The binder, an antibody Fv, covered a patch of glutaredoxin made up of a cysteine-bearing loop near the N-terminus, a partly helical stretch rich in charged residues, and a later loop carrying a cysteine and a phenylalanine. Every structure and every effect on binding described here came from a computational model's assessment of the interface, and none was measured.

Target sequence: MTQNDVMIYSLSTCSHCKSTKRLLNECSVAYDFVDVDLTTGDERKAILDDIKKINPNCTFPTIKINDRVIVGYKEQEIREALGIS

Starting design: VH: DVQLQESGPSLVKPSQTLSLTCSVTGDSHSDWFWSWIRKFPGNRLEYMGYVLVGGYKYYNPSLKSRISITRDTSKNQYYLDLNSVTTEDTATYYCANFDLDYWGQGTLVTVSA VL: DIVLTQSPATLSVTPGNSVSLSCRASQSIDKKLHWYQQKSHESPRLLIKYTSTLESGIPSRFRGRGRGTRFRLSINSVETEDFGMYFCQQSERQPRTFGGGTKLEIK

Numbering runs sequentially along each chain rather than by an antibody scheme. Binder residues are marked VH or VL, and unmarked residues belong to the target.

In the starting model, VH W32 and VH F33 lay against a hydrophobic surface that included L11, V36 and L48, while VH Y56, VH Y58 and VL Q94 gathered around T13. VH D31 and VH D99 formed salt bridges with R44, and VL Y50 hydrogen-bonded to T40.

## Variant 1

VH G54N/F98L with VL R96F made predicted binding much stronger than in the starting design. Where glycine had only grazed the target, VH N54 hydrogen-bonded to the C58 backbone. VH L98 kept the phenylalanine's contacts with D37 and R44, and VL F96, like the arginine, made only marginal contact. The unchanged VH Y50 gained hydrogen bonds to T13 and D37, while VH F33 left L48 and VH V53 left C58. The new hydrogen bonds may explain the gain, though no single mutation could be credited. All three were carried forward.

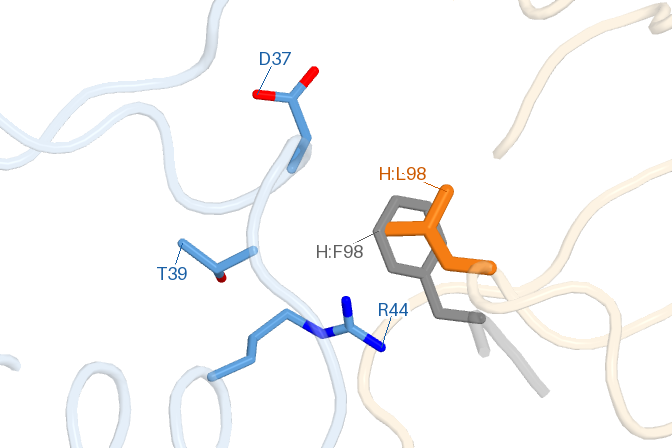
VH F98L beside target D37, T39 and R44, with the old side chain in gray, the new one in orange and target residues in blue. In every panel, a dashed line is a polar contact in that particular model; the discussion ignores those that don't recur across predictions.

## Variant 2

With VH N54Q/Y56M, the modelled interaction was essentially unchanged, and variant 1 remained the best design so far. Glutamine preserved the bond to the C58 backbone. Methionine gave up the tyrosine's hydrogen bonds to T13 and C14, stayed against L11 and reached T59 and F60, so new packing may have offset the lost polar contacts.

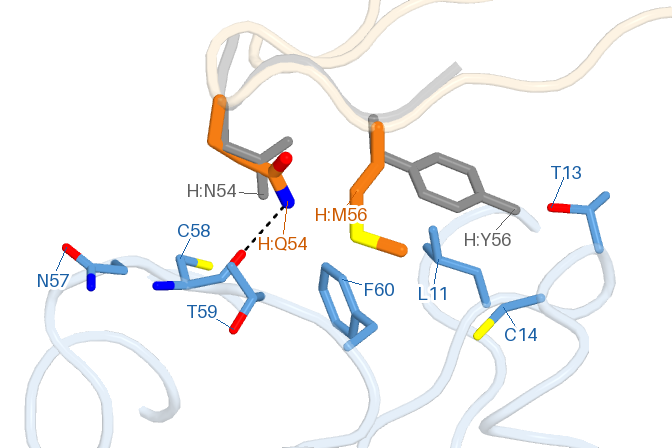
VH N54Q/Y56M with target L11, T13, C14 and N57 to F60.

## Variant 3

VH L98M with VL F96Y underperformed by a wide margin in silico. Methionine rested on D37 and R44 as leucine had, and VL Y96 added a hydrogen bond to the D37 backbone, while VH Y50 lost its packing against T13. These modest changes did not account for so large a drop.

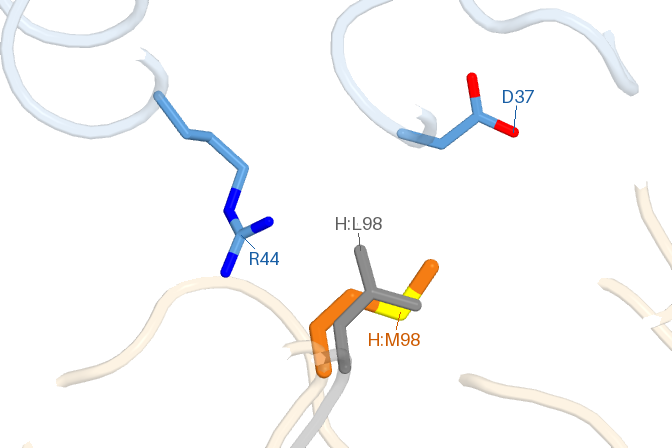
VH L98M beside target D37 and R44.

## Variant 4

After VH Y50F/L98S/D99S, predicted binding was much weaker. Lacking the hydroxyl, VH F50 could not hydrogen-bond to T13 or D37. VH S98 exchanged leucine's packing for a hydrogen bond to R44, and VH S99 stayed against T40 but lost the R44 salt bridge and the bond to the G41 backbone. New hydrogen bonds, including one from VL Y50 to E43, apparently could not compensate.

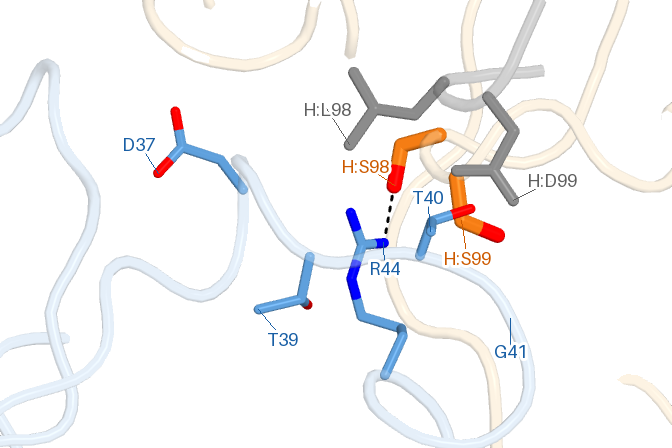
VH L98S/D99S with target D37, T39, T40, G41 and R44.

## Variant 5

VH F33E/Y50N greatly weakened the modelled interaction. The binder could not be placed reliably, leaving its new contacts unknown. VH F33 had covered L11, V36, D37 and R44, and VH Y50 had linked T13 and D37. Losing both rings while bringing a carboxylate toward a partly hydrophobic site beside D37 was plausibly unfavorable.

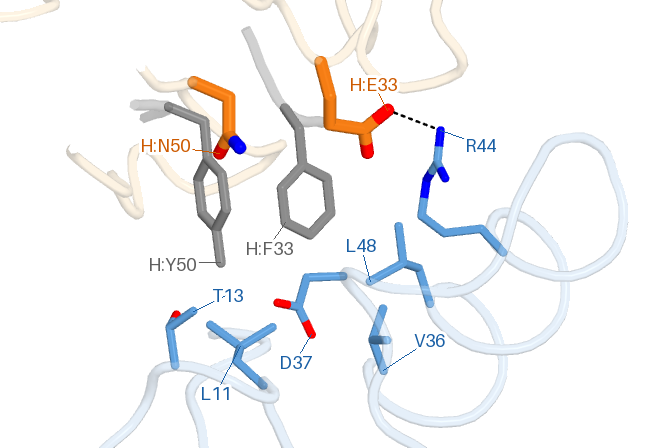
VH F33E/Y50N with target L11, T13, V36, D37 and R44.

## Variant 6

VL R93Q/Q94I outperformed variant 1 in silico. VL I94 kept the glutamine's contact with T13 and extended it to D37 and L38, suggesting that a branched hydrophobic side chain suited the surface next to the target leucine. VL Q93 only brushed L38, where arginine had made no lasting contact. Both mutations were retained in the new best design so far.

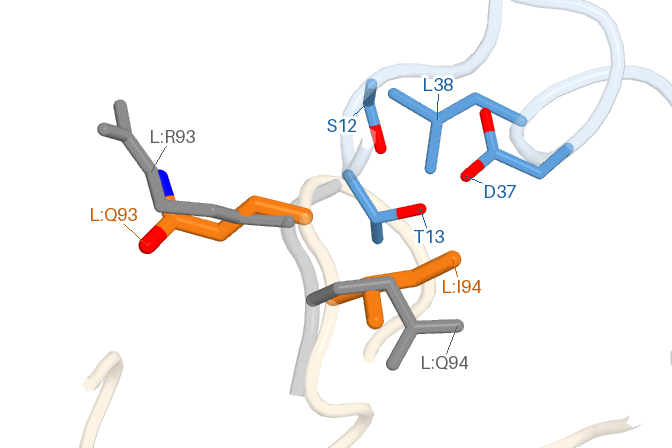
VL R93Q/Q94I beside target S12, T13, D37 and L38.

## Variant 7

Introducing VH F33W/Y50R left predicted binding far weaker than in variant 6. No dependable binding geometry emerged. Tryptophan may have been too bulky for the phenylalanine's place against L11 and V36, and arginine, although opposite in charge to D37, may not have reproduced the tyrosine's link between T13 and D37.

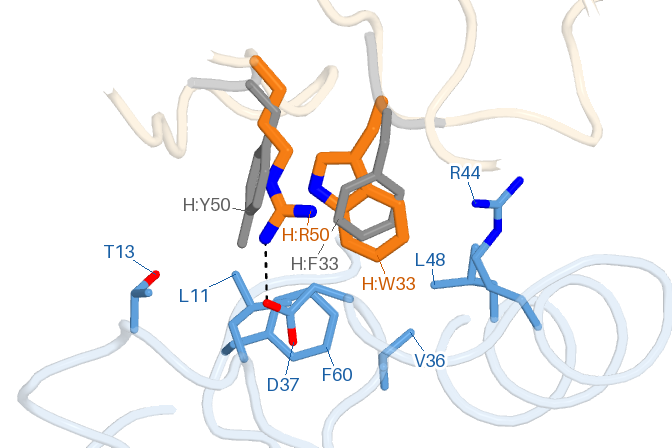
VH F33W/Y50R among target L11, T13, V36, D37 and R44.

## Variant 8

VH W32F/F33L with VL F96V made the modelled interaction much weaker. The binder's position was uncertain. All three side chains stayed hydrophobic but shrank, and the two original VH rings had covered a surface including L11, V36, L48 and C58. Hydrophobic character alone thus seemed insufficient, although the responsible mutation could not be identified.

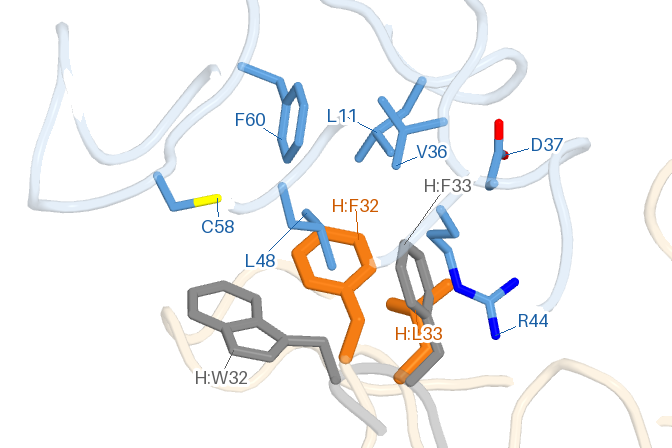
VH W32F/F33L with target L11, V36, R44, L48 and C58.

## Variant 9

The pair VH Y58Q/L98Y fell far short of variant 6 in silico. The model did not settle on a trustworthy complex. Glutamine removed a ring that had lain against T13, and tyrosine may have crowded the leucine's site at D37 and R44, but neither explanation could be checked.

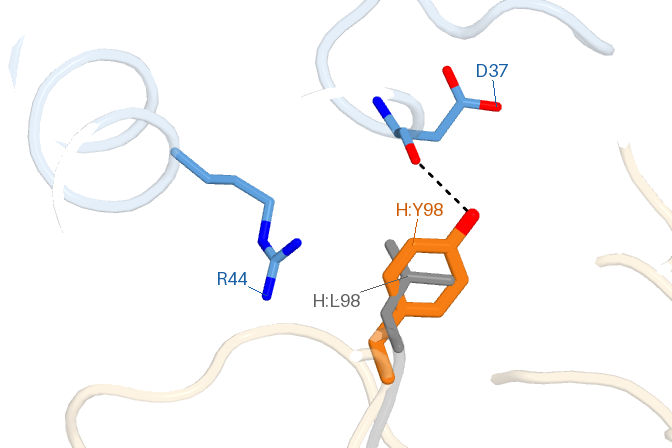
VH L98Y next to target D37 and R44.

## Variant 10

With VH Y56E and VL K31N/I94A, predicted binding was weaker. VH E56 abandoned the tyrosine's contacts with L11, T13 and C14 for T59 and a hydrogen bond to the F60 backbone. VL A94 scarcely reached T13 and lost D37 and L38, while VL position 31 stayed out of steady contact. Because variant 2 had tolerated replacement of VH Y56, the cost may have come from the added charge or the missing isoleucine.

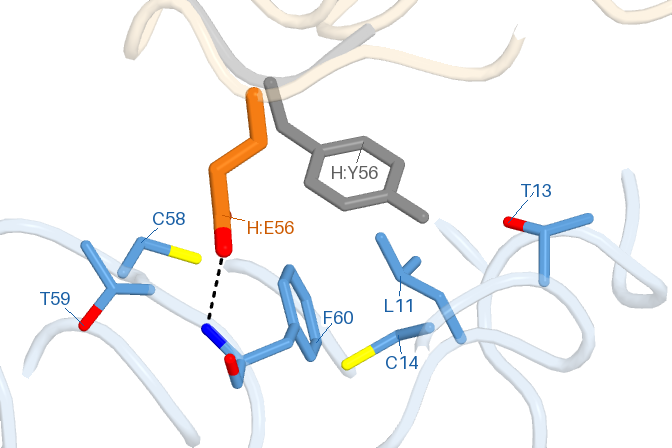
VH Y56E with target L11, T13, C14, T59 and F60.

## Variant 11

Combining VH Y50N with VL Y50D sharply weakened the modelled interaction. Neither shorter side chain held a contact, so the hydrogen bonds from VH Y50 to T13 and D37 and from VL Y50 to T40 disappeared. VH Y56 also lost its bonds to the T13 and C14 backbone. Polarity was apparently no substitute for the reach of tyrosine.

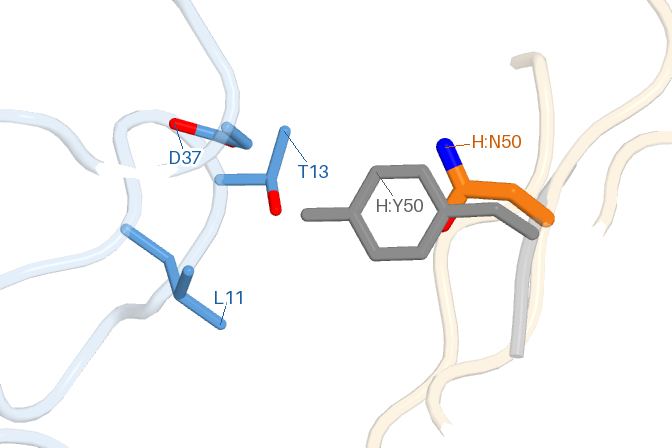
VH Y50N beside target L11, T13 and D37.

## Variant 12

VH S30K/D99T underperformed heavily in silico. Its placement was too uncertain to assign contacts. Threonine removed the charge that had paired with R44, and lysine put a positive charge where serine had touched K45. Both mutations would be expected to suit this basic part of the helix poorly.

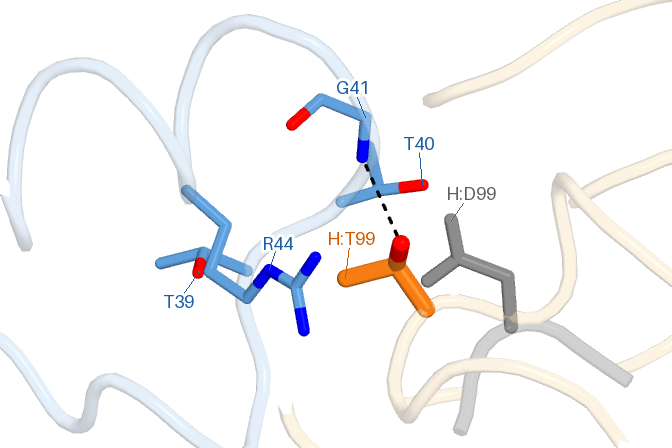
VH D99T with target T39, T40, G41 and R44.

## Variant 13

VH S30Y/F33A with VL E92A gave weaker predicted binding. VH Y30 still met K45 and VL A92 remained at the fringe of L38, but VH A33 lost all the phenylalanine's contacts. VH W32 shifted from K52 and C58 to V36 and R44, and VH L52 reached L11. This partial filling of the vacancy may explain why the decline was milder than in other variants that replaced VH F33.

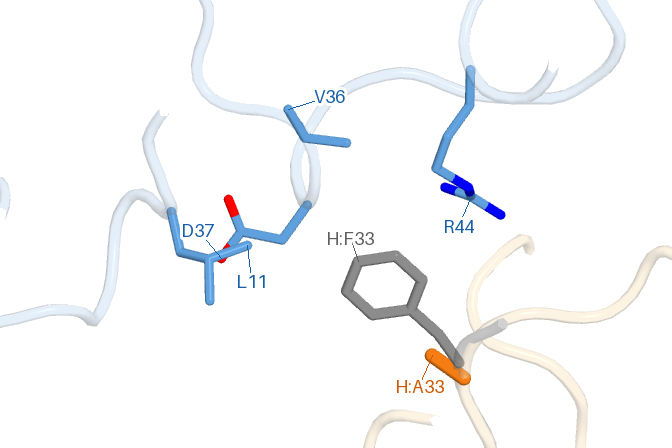
VH F33A among target L11, V36, D37 and R44.

## Variant 14

With VH Y50N/N54F, the modelled interaction became much weaker. VH N50 again failed to engage T13 and D37, and VH F54 traded the backbone hydrogen bond at C58 for packing against K52 and C58. VH W32, VH F33 and VH Y56 also lost contacts, suggesting a wider loosening that the added ring did not offset.

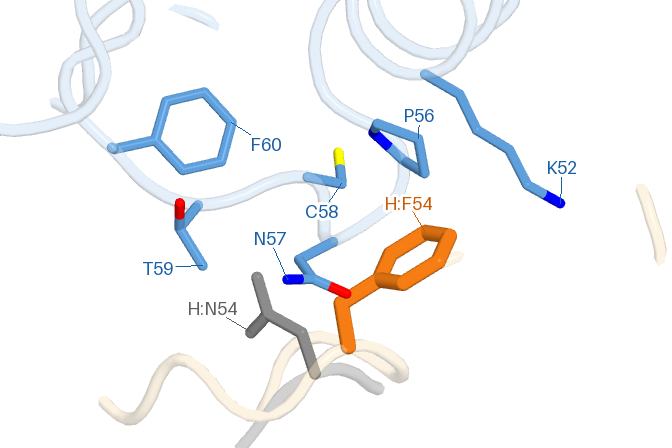
VH N54F with target K52 and P56 to F60.

## Variant 15

VH S30G/L98T made predicted binding much weaker. Glycine lost the contact with K45, and threonine touched R44 but no longer D37. VH Y50 stopped packing against T13, and VH Y56 lost its bond to the C14 backbone. The smaller side chains may have seated the binder less well, with effects reaching that loop.

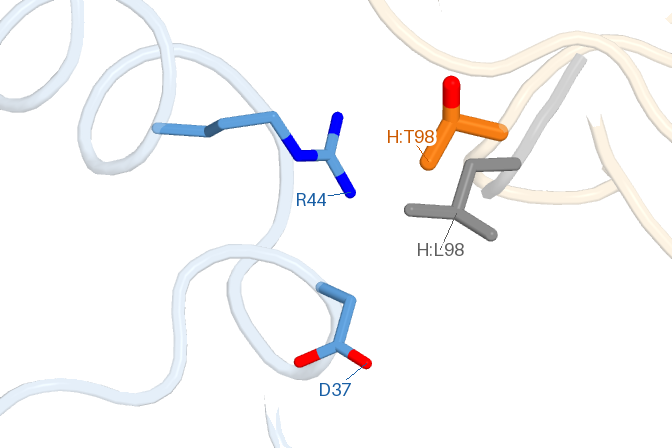
VH L98T beside target D37 and R44.

## Variant 16

The triple mutation VH Y50L/L52M/L98W strongly underperformed variant 6 in silico. No reliable arrangement of the complex was found. VH L50 could not supply the tyrosine's hydrogen bonds, and VH W98 may have been too large for the site by D37 and R44. The effect of methionine near F60 remained unknown.

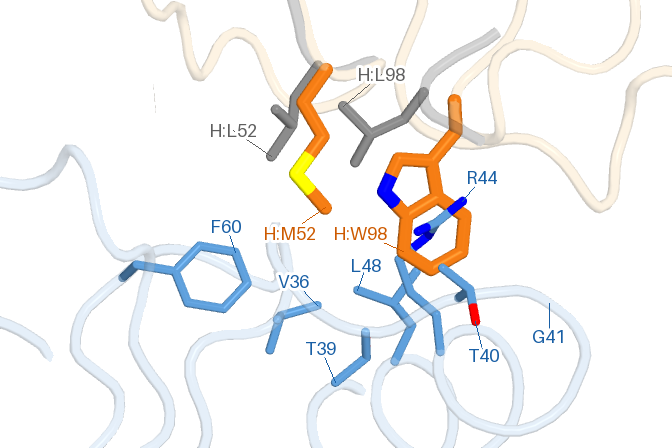
VH L52M/L98W, laid onto the earlier design's pose, with target V36, T40, R44, L48 and F60.

## Variant 17

VH W32Y with VL E92M left predicted binding about the same, and variant 6 stayed the best design so far. Tyrosine kept the tryptophan's packing against L48 and K52, losing C58 but adding a hydrogen bond to K52 in what appeared to be an even exchange. VL M92, like the glutamate, hardly met L38.

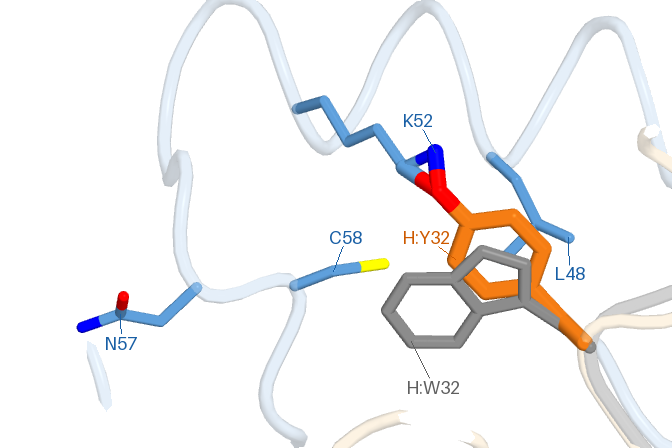
VH W32Y with target L48, K52, N57 and C58.

## Variant 18

VH W32E/L52F strengthened the modelled interaction relative to variant 6. Glutamate stayed against L48 and formed a salt bridge with K52, which tryptophan had only packed against. VH F52 extended the leucine's contact with F60 to L48 and C58. The mutations may have been complementary, with the new ring covering surface the tryptophan had vacated, but neither was tested alone. Both were kept.

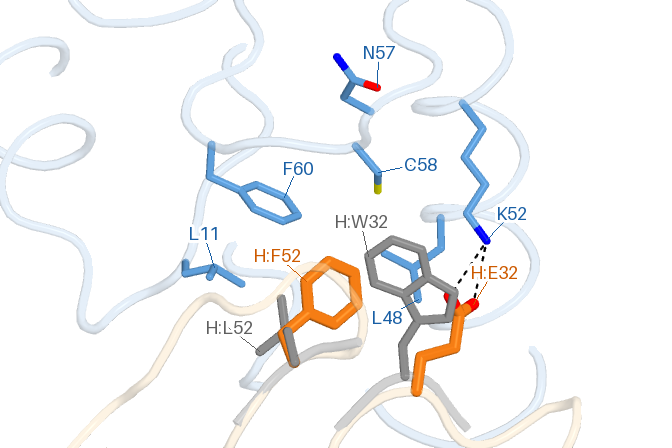
VH W32E/L52F with target L11, L48, K52, C58 and F60.

## Final design and target preferences

Variant 18 was the best design overall, with a confidently modelled interface and much stronger predicted binding than the start. It carried VH W32E/L52F/G54N/F98L and VL R93Q/Q94I/R96F.

Final sequence: VH: DVQLQESGPSLVKPSQTLSLTCSVTGDSHSDEFWSWIRKFPGNRLEYMGYVFVNGYKYYNPSLKSRISITRDTSKNQYYLDLNSVTTEDTATYYCANLDLDYWGQGTLVTVSA VL: DIVLTQSPATLSVTPGNSVSLSCRASQSIDKKLHWYQQKSHESPRLLIKYTSTLESGIPSRFRGRGRGTRFRLSINSVETEDFGMYFCQQSEQIPFTFGGGTKLEIK

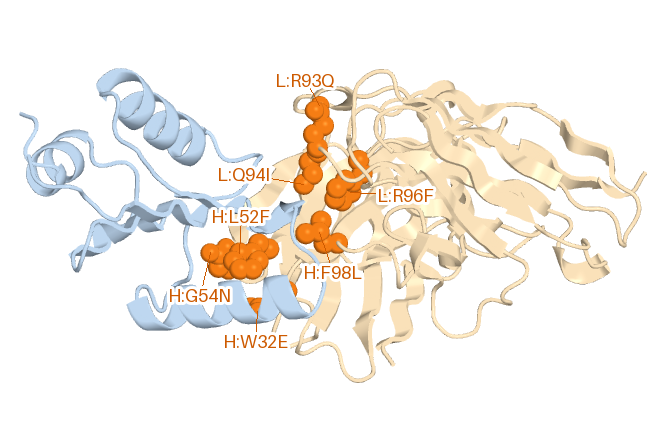
The final complex, with the target in pale blue, the binder in pale orange and side chains that differ from the start as orange spheres.

Because mutations always came in groups, preferences at single positions were inferred. At the center of the interface, the predictions favored phenylalanine at VH 33 against L11 and V36, tyrosine at VH 50 linking T13 and D37, leucine at VH 98 against D37 and R44, and aspartate at VH 99 to pair with R44 and bond to the G41 backbone.

Around this core, they favored an acid at VH 32 facing K52 together with an aromatic ring at VH 52 over L48, C58 and F60, an amide at VH 54 for the C58 backbone, and a branched hydrophobic residue at VL 94 beside L38. Tyrosines at VH 56 and VH 58 covered T13, and another at VL 50 bonded to T40. Methionine at VH 56 was tolerated alongside glutamine at VH 54.

The predictions disfavored combinations that replaced VH F33 or VH Y50, removed the charge of VH D99, or exchanged VH L98 for a small polar residue, methionine or a large aromatic ring. New hydrogen bonds elsewhere did not make up for disturbing these central positions.